Refining an antibody against a DUF2384 protein

Our target is a DUF2384 domain-containing protein from an unclassified Arthrobacter.

Target sequence: MTGRSANALLEKCGLFYDTDGLMSWLGLPYREIQERREARAILGCPTAEGDFIYPVWQFQDNGELLPGLSSILTVLSSGIDDSWTWALWLQTAVPGELNGRTVTEWLRDGGDVGPVLQLAANDAAGWAT

Starting antibody Fv, numbered sequentially along each chain: VH: QVQLVQSGAEVKKPGSSVKVSCKASGGRMIFFTFSWVRQAPGQGLEWMGGIALIDGETNYAQKFQGRVTITADESTSTAYMELSSLRSEDTAVYYCARGLPVYDFGAMDVWGKGTTVTVSS VL: QSVLTQPPSVSAAPGQKVTISCSGSSSNIGSYYVSWYQQLPGTAPKLLIYDNNKRPSGIPDRFSGSKSGTSATLGITGLQTGDEADYYCGTLESGDVLTAVFGGGTKLTVL

In silico complex, binder last:
């Protein structure tokens, strides 16, 4: 992550699997991880070395993604095509609509995806240049 | 669409201060960095400093350390740059510019139209 | 003067190719990604290239960037009269704190 506020961004985005760790945990081959990342079915963030790391918080204990994550990532991608920005967005507290919780906390607690998709659409529209 | 709307032109006397504002439309400031870049007449671009909203940290170019203060007010989506102890050499157009935290201050993808500050006696 | 060195001017005819160099050091270009900006007369700069060689949406592919060692190059093919502008390279600079720096700028004339 050359040229980045690496410490602050990493602290906000929490813990990550590397690709080998994720493959081992989910029992999936490399190509499957790659295809899911490219389809925005999982969130992978590039490193300076050209590899990808995967935020731990996107997964439930059973290895399934948080509800609606793929749809949320697709909406965010319409504003900015940058997965670190998406990770930051998901980990940023929302005072009003989510009562001060992050999107990740809201979804993990069983919160409705509908309000989250509206927030994503609104922020993505504001990001687009 | 994103816009950075800057405050209007200023005419200042030597020894005084100027504070330029930059209102960011479209989205919450937490997702961005903001830089101040100036350009004297007929000269090139000069980075003065910036603020990363993710942690509120500011960085200043050594030339301006001690004279420049950069702040932001998230509730109004506005960044500010204050330059003190003005000299005639500070006559310039002052731009605000936006970037992403992943690039720190190294890729400024949206720019304001600039604020002309004229310092004369 | 600027820590990033650019030629003061370059020129070429419409339809031709031009390159603009940006020379730095290990404390800037050698360590950090390079961006390029176009400044049309009387306007604010506009980002042309980031991450050494990537184009923002809306920038045509006749603009290209590359980096080797402590130097970067902006390439422009199929020159048009609307490309007459000042061009700046930019990157980060290591020091007591991380800062940004620009090259001195290059005036492109399309003859």
């Amino acid at each position: 992550m050359t040229g980045r506020s690496a410490n602050a961004l990493l602290e906000k985005c929490g813990l990550f699997y590397d690709t080998d760790g994720l493959m081992s945990w989910l029992g999936l081959p490399y190509r499957e991880i790659q295809e899911r990342r490219e389809a925005r079915a999982i969130l992978g963030c590039p490193t300076a070395e050209g590899d990808f790391i995967y935020p731990v918080w996107q997964f439930q204990d059973n290895g399934e993604l948080l509800p609606g994550l793929s749809s949320i990532l697709t909406v965010l991608s319409s504003g900015i095509d940058d997965s670190w920005t998406w990770a930051l967005w998901l980990q940023t507290a929302v005072p009003g609509e989510l009562n001060g919780r992050t999107v990740t906390e809201w979804l993990r607690d069983g919160g409705d995806v509908g309000p989250v998709l509206q927030l994503a659409a609104n922020d993505a529209a504001g990001w687009a240049t | 669409q994103v816009q950075l709307v800057q405050s209007g032109a200023e005419v200042k006397k030597p020894g005084s201060s100027v504070k330029v504002s930059c209102k960011a439309s479209g989205g919450r400031m937490i997702f961005f960095t903001f830089s101040w870049v100036r350009q004297a007449p007929g000269q090139g671009l000069e980075w003065m400093g910036g603020i990363a909203l993710i942690d509120g940290e500011t960085n200043y170019a050594q030339k301006f350390q001690g004279r420049v203060t950069i702040t932001a007010d998230e509730s109004t989506s506005t960044a500010y740059m204050e330059l003190s102890s003005l000299r005639s050499e500070d006559t310039a157009v002052y731009y605000c510019a936006r970037g992403l935290p992943v690039y720190d201050f190294g890729a400024m993808d949206v720019w304001g139209k600039g604020t002309t500050v004229t310092v004369s006696s | 003067q600027s820590v990033l060195t650019q030629p003061p001017s370059v020129s070429a005819a419409p339809g031709q190719k031009v390159t603009i160099s940006c020379s730095g050091s290990s404390s800037n270009i050698g360590s950090y990604y390079v961006s390029w900006y176009q400044q049309l007369p009387g306007t604010a700069p506009k980002l042309l290239i980031y991450d050494n060689n990537k184009r923002p949406s809306g920038i045509p592919d006749r603009f290209s960037g590359s980096k080797s060692g402590t130097s970067a190059t902006l390439g422009i093919t199929g020159l048009q009269t609307g490309d007459e502008a000042d061009y700046y390279c930019g990157t980060l600079e290591s020091g007591d704190v991380l800062t940004a720096v620009f090259g001195g700028g290059t005036k492109l004339t399309v003859l």

Every structure and effect here comes from a computer prediction, and none has been confirmed by experiment.

We begin with heavy Y103->Q, in CDR-H3, where the tyrosine has no consistent contact with the target. The variant is predicted to bind worse than the starting design, which remains our reference. The glutamine finds no partner either, and although light Y32 picks up target G3, heavy D104 loses its hold on target S5. The cost is probably indirect, through the way the loop presents its neighbouring residues.

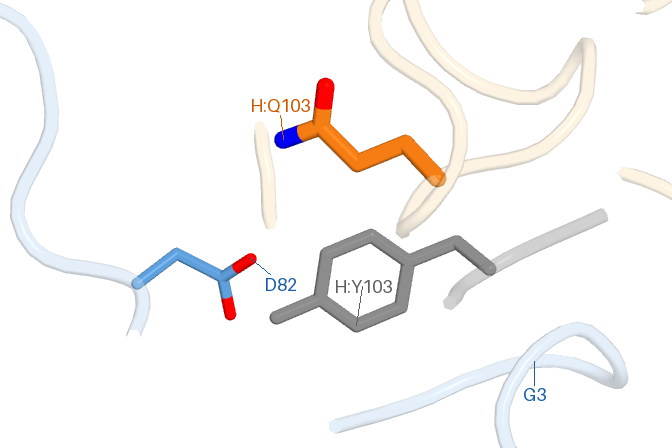
Heavy Y103->Q near target G3 and D82, with the old side chain gray, the new one orange and target residues blue. Throughout, dashed lines are the polar contacts of just the one model drawn; the description keeps to bonds found in a majority of the models.

Round two pairs heavy D104->N with light S31->Y. The aspartate lies against target G3 and S5 and hydrogen-bonds to S5, while the serine, in CDR-L1, has no lasting contact. Predicted affinity is essentially unchanged, and we keep the reference. The asparagine hydrogen-bonds to target R4 and S5, and the tyrosine stays unengaged. A neutral polar group can apparently stand in for the acid, at least in this pair.

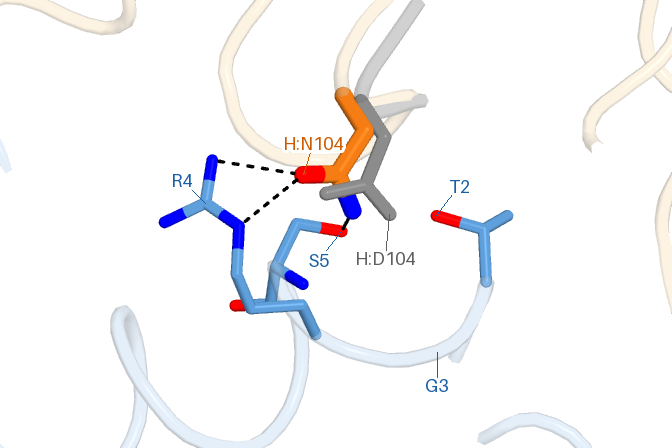
Heavy D104->N with target T2, G3, R4 and S5.

Next comes heavy I54->R, in CDR-H2. The isoleucine nestles against target A8, L9, K12 and L88. Predicted affinity decreases sharply, and the swap is dropped. The model gives no reliable placement of the complex, so we cannot read new contacts. A long, positive side chain plausibly suits neither this largely nonpolar patch nor the lysine beside it.

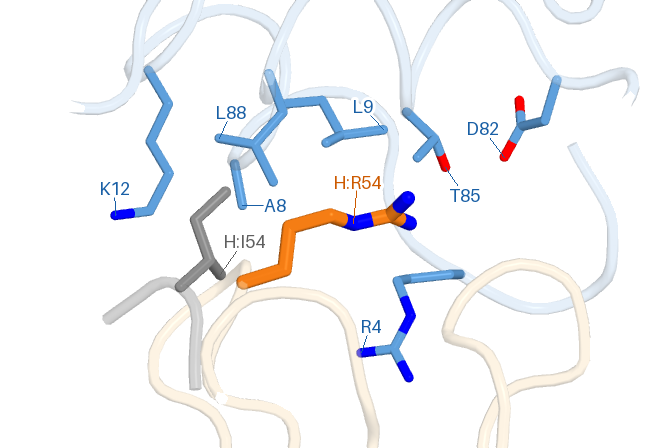
Heavy I54->R with target residues including A8, L9, K12 and L88.

Round four makes two swaps in CDR-H3, heavy V102->T and heavy Y103->K. The valine rests on target W84, and the tyrosine, as we saw, has no regular partner. This design scores above the reference and takes its place. The threonine keeps W84, reaches target L9 and hydrogen-bonds to target D82, while the lysine makes no persistent contact. Adding a hydroxyl to a valine-like shape is an appealing explanation, but we cannot divide the credit between the swaps.

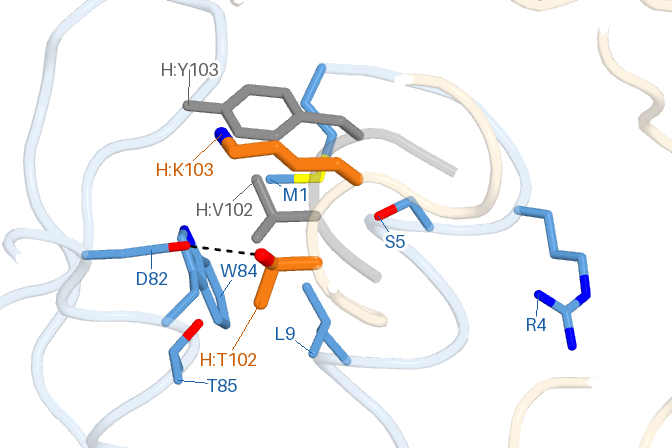
Heavy V102->T and Y103->K with target residues including L9, D82 and W84.

Now we take heavy G27->L with light Y32->R. The glycine, in CDR-H1, only grazes target G126, and the tyrosine just brushes target T2. The pair is predicted to be harmless but no help, so the reference stands. The leucine is still at the margin, and the arginine hydrogen-bonds to T2. Elsewhere some contacts form and others break, including the bond from heavy T102 to target D82, and these changes may simply cancel.

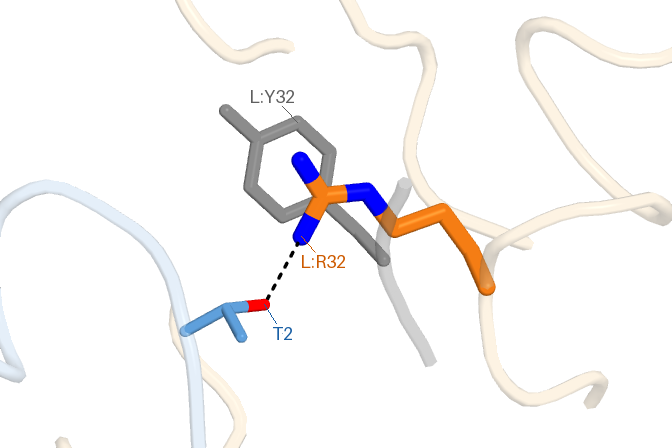
Light Y32->R beside target T2.

Round six tries heavy I54->P. In the current reference, this isoleucine contacts target K12 and L88. The design scores far below the reference and is set aside. Proline only skims target R4 and T92, the binding orientation shifts, and both the heavy E57 salt bridge to R4 and a heavy D104 hydrogen bond to target S5 disappear. Taken with the arginine result, this suggests that the site needs nonpolar bulk with isoleucine's reach. Proline may also distort the loop.

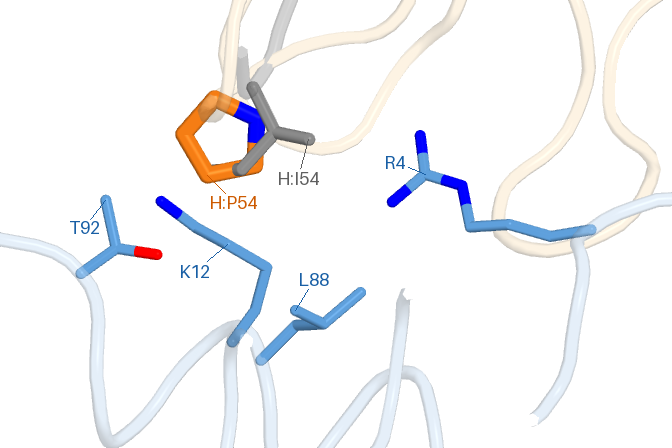
Heavy I54->P with target R4, K12, L88 and T92.

We turn to heavy R28->W together with heavy D104->T. The arginine, in CDR-H1, forms a salt bridge with target D123, and the aspartate hydrogen-bonds to target S5. The combination is predicted to be very harmful, and we leave it behind. No trustworthy arrangement of the complex emerges. Tryptophan cannot make the salt bridge, and threonine may be too short for the aspartate's bonds, but either swap or both could be responsible.

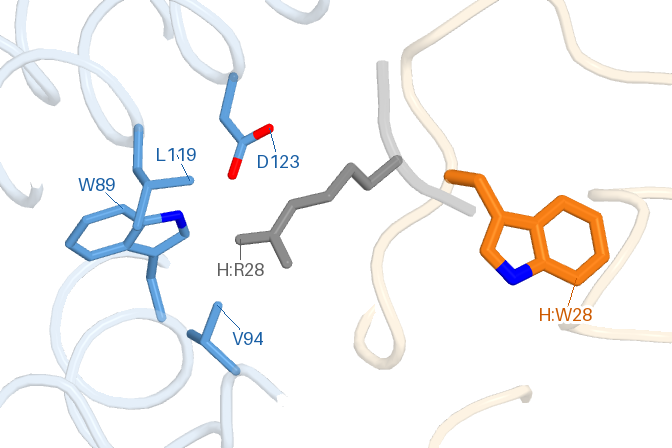
Heavy R28->W with target W89, V94, L119 and D123.

In round eight, heavy I30->G removes a CDR-H1 side chain that leans on target T92. The variant is predicted to bind about as well as the reference, which we retain. Glycine loses the contact and the antibody resettles. Heavy R28, F31 and F32 gain target L119, T85 and D123, respectively, while heavy L100 leaves target I80 and the heavy E57 salt bridge goes. The isoleucine seems dispensable, perhaps because its neighbours compensate.

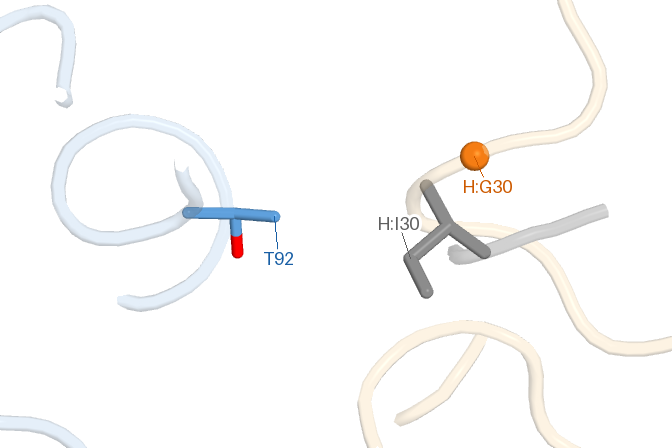
Heavy I30->G beside target T92.

Then we have heavy G26->N, also in CDR-H1. The backbone of this glycine hydrogen-bonds to the backbone of target G126. Predicted affinity holds level, and the swap is not kept. Asparagine lies against G126 in place of that bond, and heavy R98 moves its hydrogen bond from target G126 to W127. This looks like an even trade.

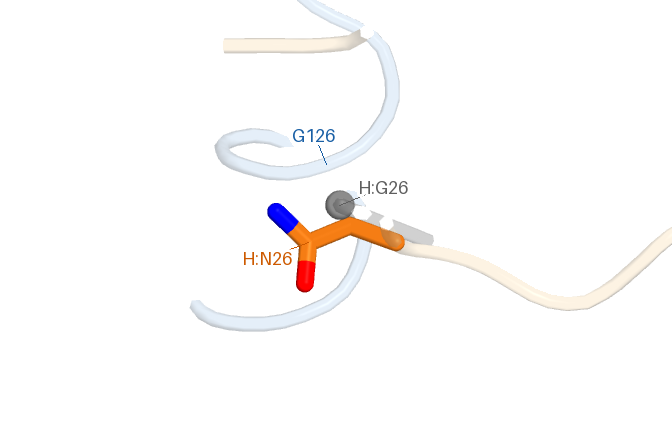
Heavy G26->N beside target G126.

Round ten is heavy D109->E, in CDR-H3, where the aspartate makes only glancing contact with target T129. The design scores level with the reference, so nothing is carried forward. Glutamate is just as peripheral, and the same charge on a longer arm appears to offer nothing new.

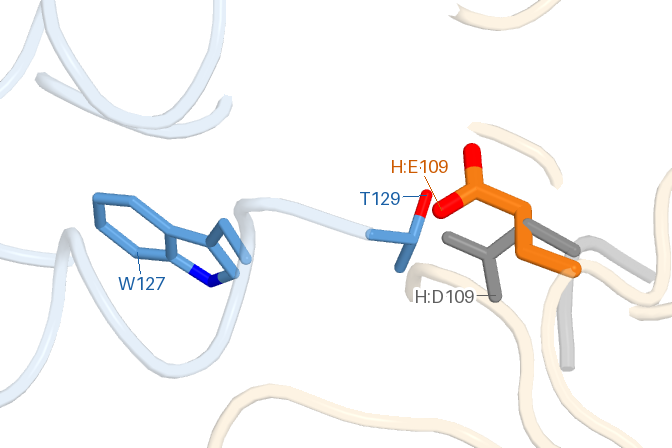
Heavy D109->E with target W127 and T129.

With heavy G26->L, we revisit the glycine whose backbone bonds to target G126. Predicted affinity increases, and this becomes the reference. The leucine packs against G126, with no backbone bond remaining. Asparagine made a similar contact without benefit, so the likely difference is chemistry. Leucine can cover this helix end without burying a polar group that would otherwise be in water.

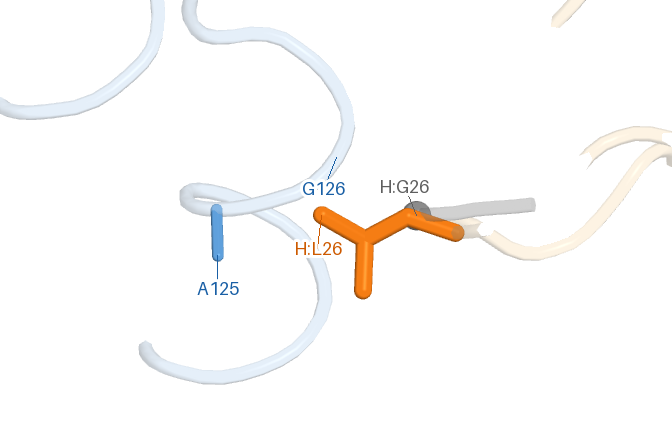
Heavy G26->L with target A125 and G126.

Round twelve combines heavy E57->S and heavy R98->K. The glutamate, in CDR-H2, forms a salt bridge with target R4, and the arginine, at the base of CDR-H3, hydrogen-bonds to the backbone of target G126. Together they are predicted to be harmless, with no gain, and the reference stays. Serine still hydrogen-bonds to R4, though heavy D55 also loses its salt bridge to that residue. Lysine remains loosely near G126. Keeping a polar partner at one site and a positive charge at the other may be enough.

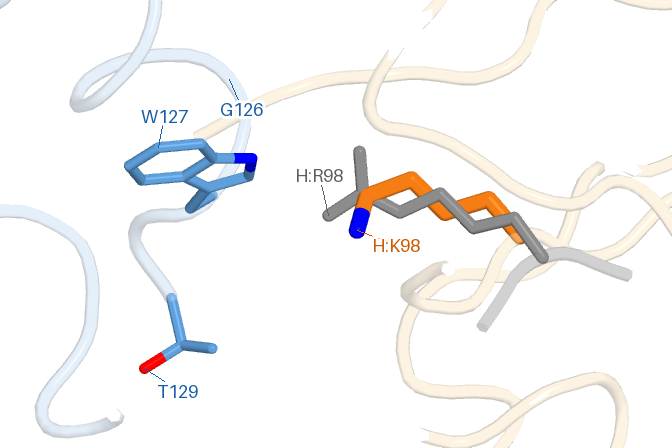
Heavy R98->K with target G126, W127 and T129.

Next, heavy R98->L replaces that same arginine, bonded to the target G126 backbone, on its own. This one is predicted to bind worse and is discarded. Leucine has no stable contact with the target. The C-terminal end of a helix exposes backbone carbonyls that favor a nearby positive charge, which could explain why lysine was tolerated in its pair and leucine is not.

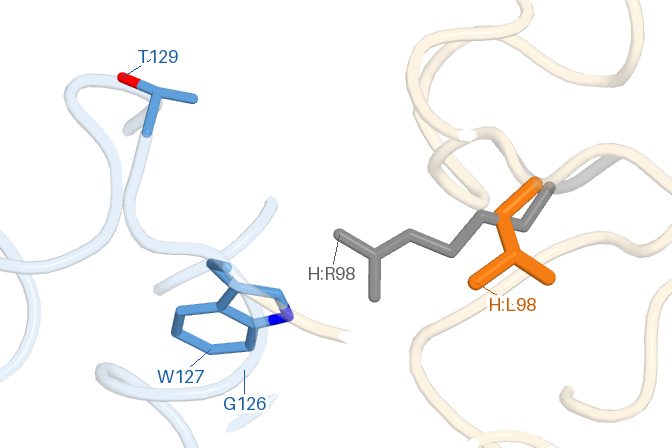
Heavy R98->L with target G126, W127 and T129.

Round fourteen brings heavy P101->Y, in CDR-H3. The proline has only slight contact with target R4 and L88. The swap is predicted to be helpful, and we adopt it. Tyrosine packs against target R4, L9, K12 and L88, and forms a backbone hydrogen bond with R4. Heavy T102 gains a backbone bond to R4 too, although heavy D55 loses its salt bridge there. The ring probably fills space that proline left empty, and removing proline frees a backbone amide and may let the loop fit more closely.

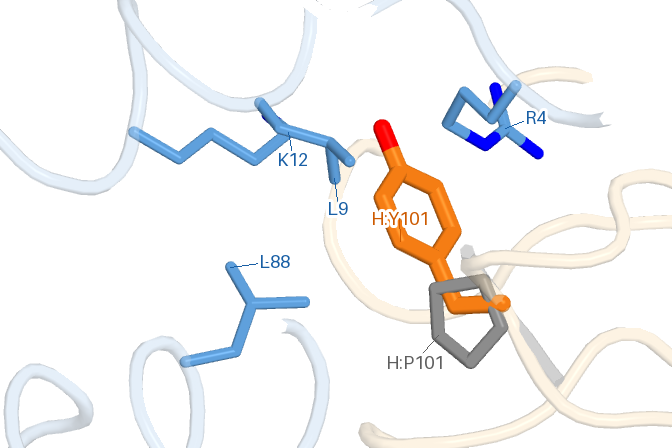
Heavy P101->Y with target R4, L9, K12 and L88.

That gives us the best design overall, carrying heavy G26->L, P101->Y, V102->T and Y103->K with the light chain unchanged. It is predicted to bind far better than the starting antibody, and its interface is modelled with confidence.

Final design: VH: QVQLVQSGAEVKKPGSSVKVSCKASLGRMIFFTFSWVRQAPGQGLEWMGGIALIDGETNYAQKFQGRVTITADESTSTAYMELSSLRSEDTAVYYCARGLYTKDFGAMDVWGKGTTVTVSS VL: QSVLTQPPSVSAAPGQKVTISCSGSSSNIGSYYVSWYQQLPGTAPKLLIYDNNKRPSGIPDRFSGSKSGTSATLGITGLQTGDEADYYCGTLESGDVLTAVFGGGTKLTVL

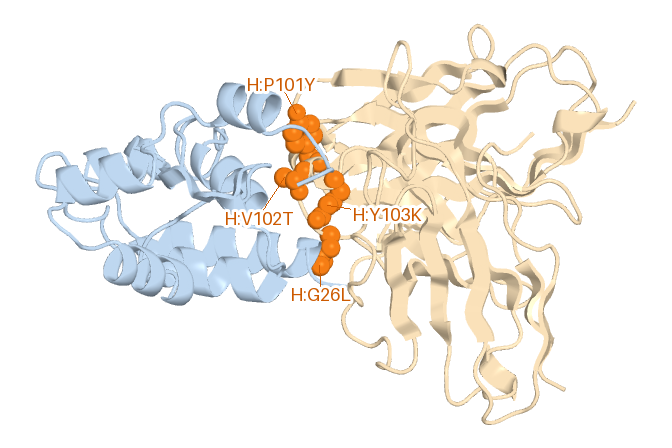
The final complex, with the target pale blue, the antibody pale orange and side chains that differ from the start as orange spheres.

So what does this target want? The predictions favor nonpolar bulk on the patch around target L9, K12 and L88, supplied by isoleucine at heavy 54 and tyrosine at heavy 101. Beside it, they favor threonine at heavy 102, meeting target D82 and W84, though it was only tried with lysine at heavy 103. Target R4 draws acidic or polar partners at heavy 57 and 104. At the target's far end, the preference is for leucine at heavy 26 against A125 and G126, and a positive side chain at heavy 98. Heavy F31 and F32 on target W127, heavy L100 on target I80 and light Y33 on target M1 and T2 also carry contacts, but were never varied.

The predictions argue against arginine or proline at heavy 54, leucine at heavy 98 and glutamine at heavy 103. They also disfavor tryptophan at heavy 28 combined with threonine at heavy 104, so the salt bridge from heavy R28 to target D123 is prudent to keep.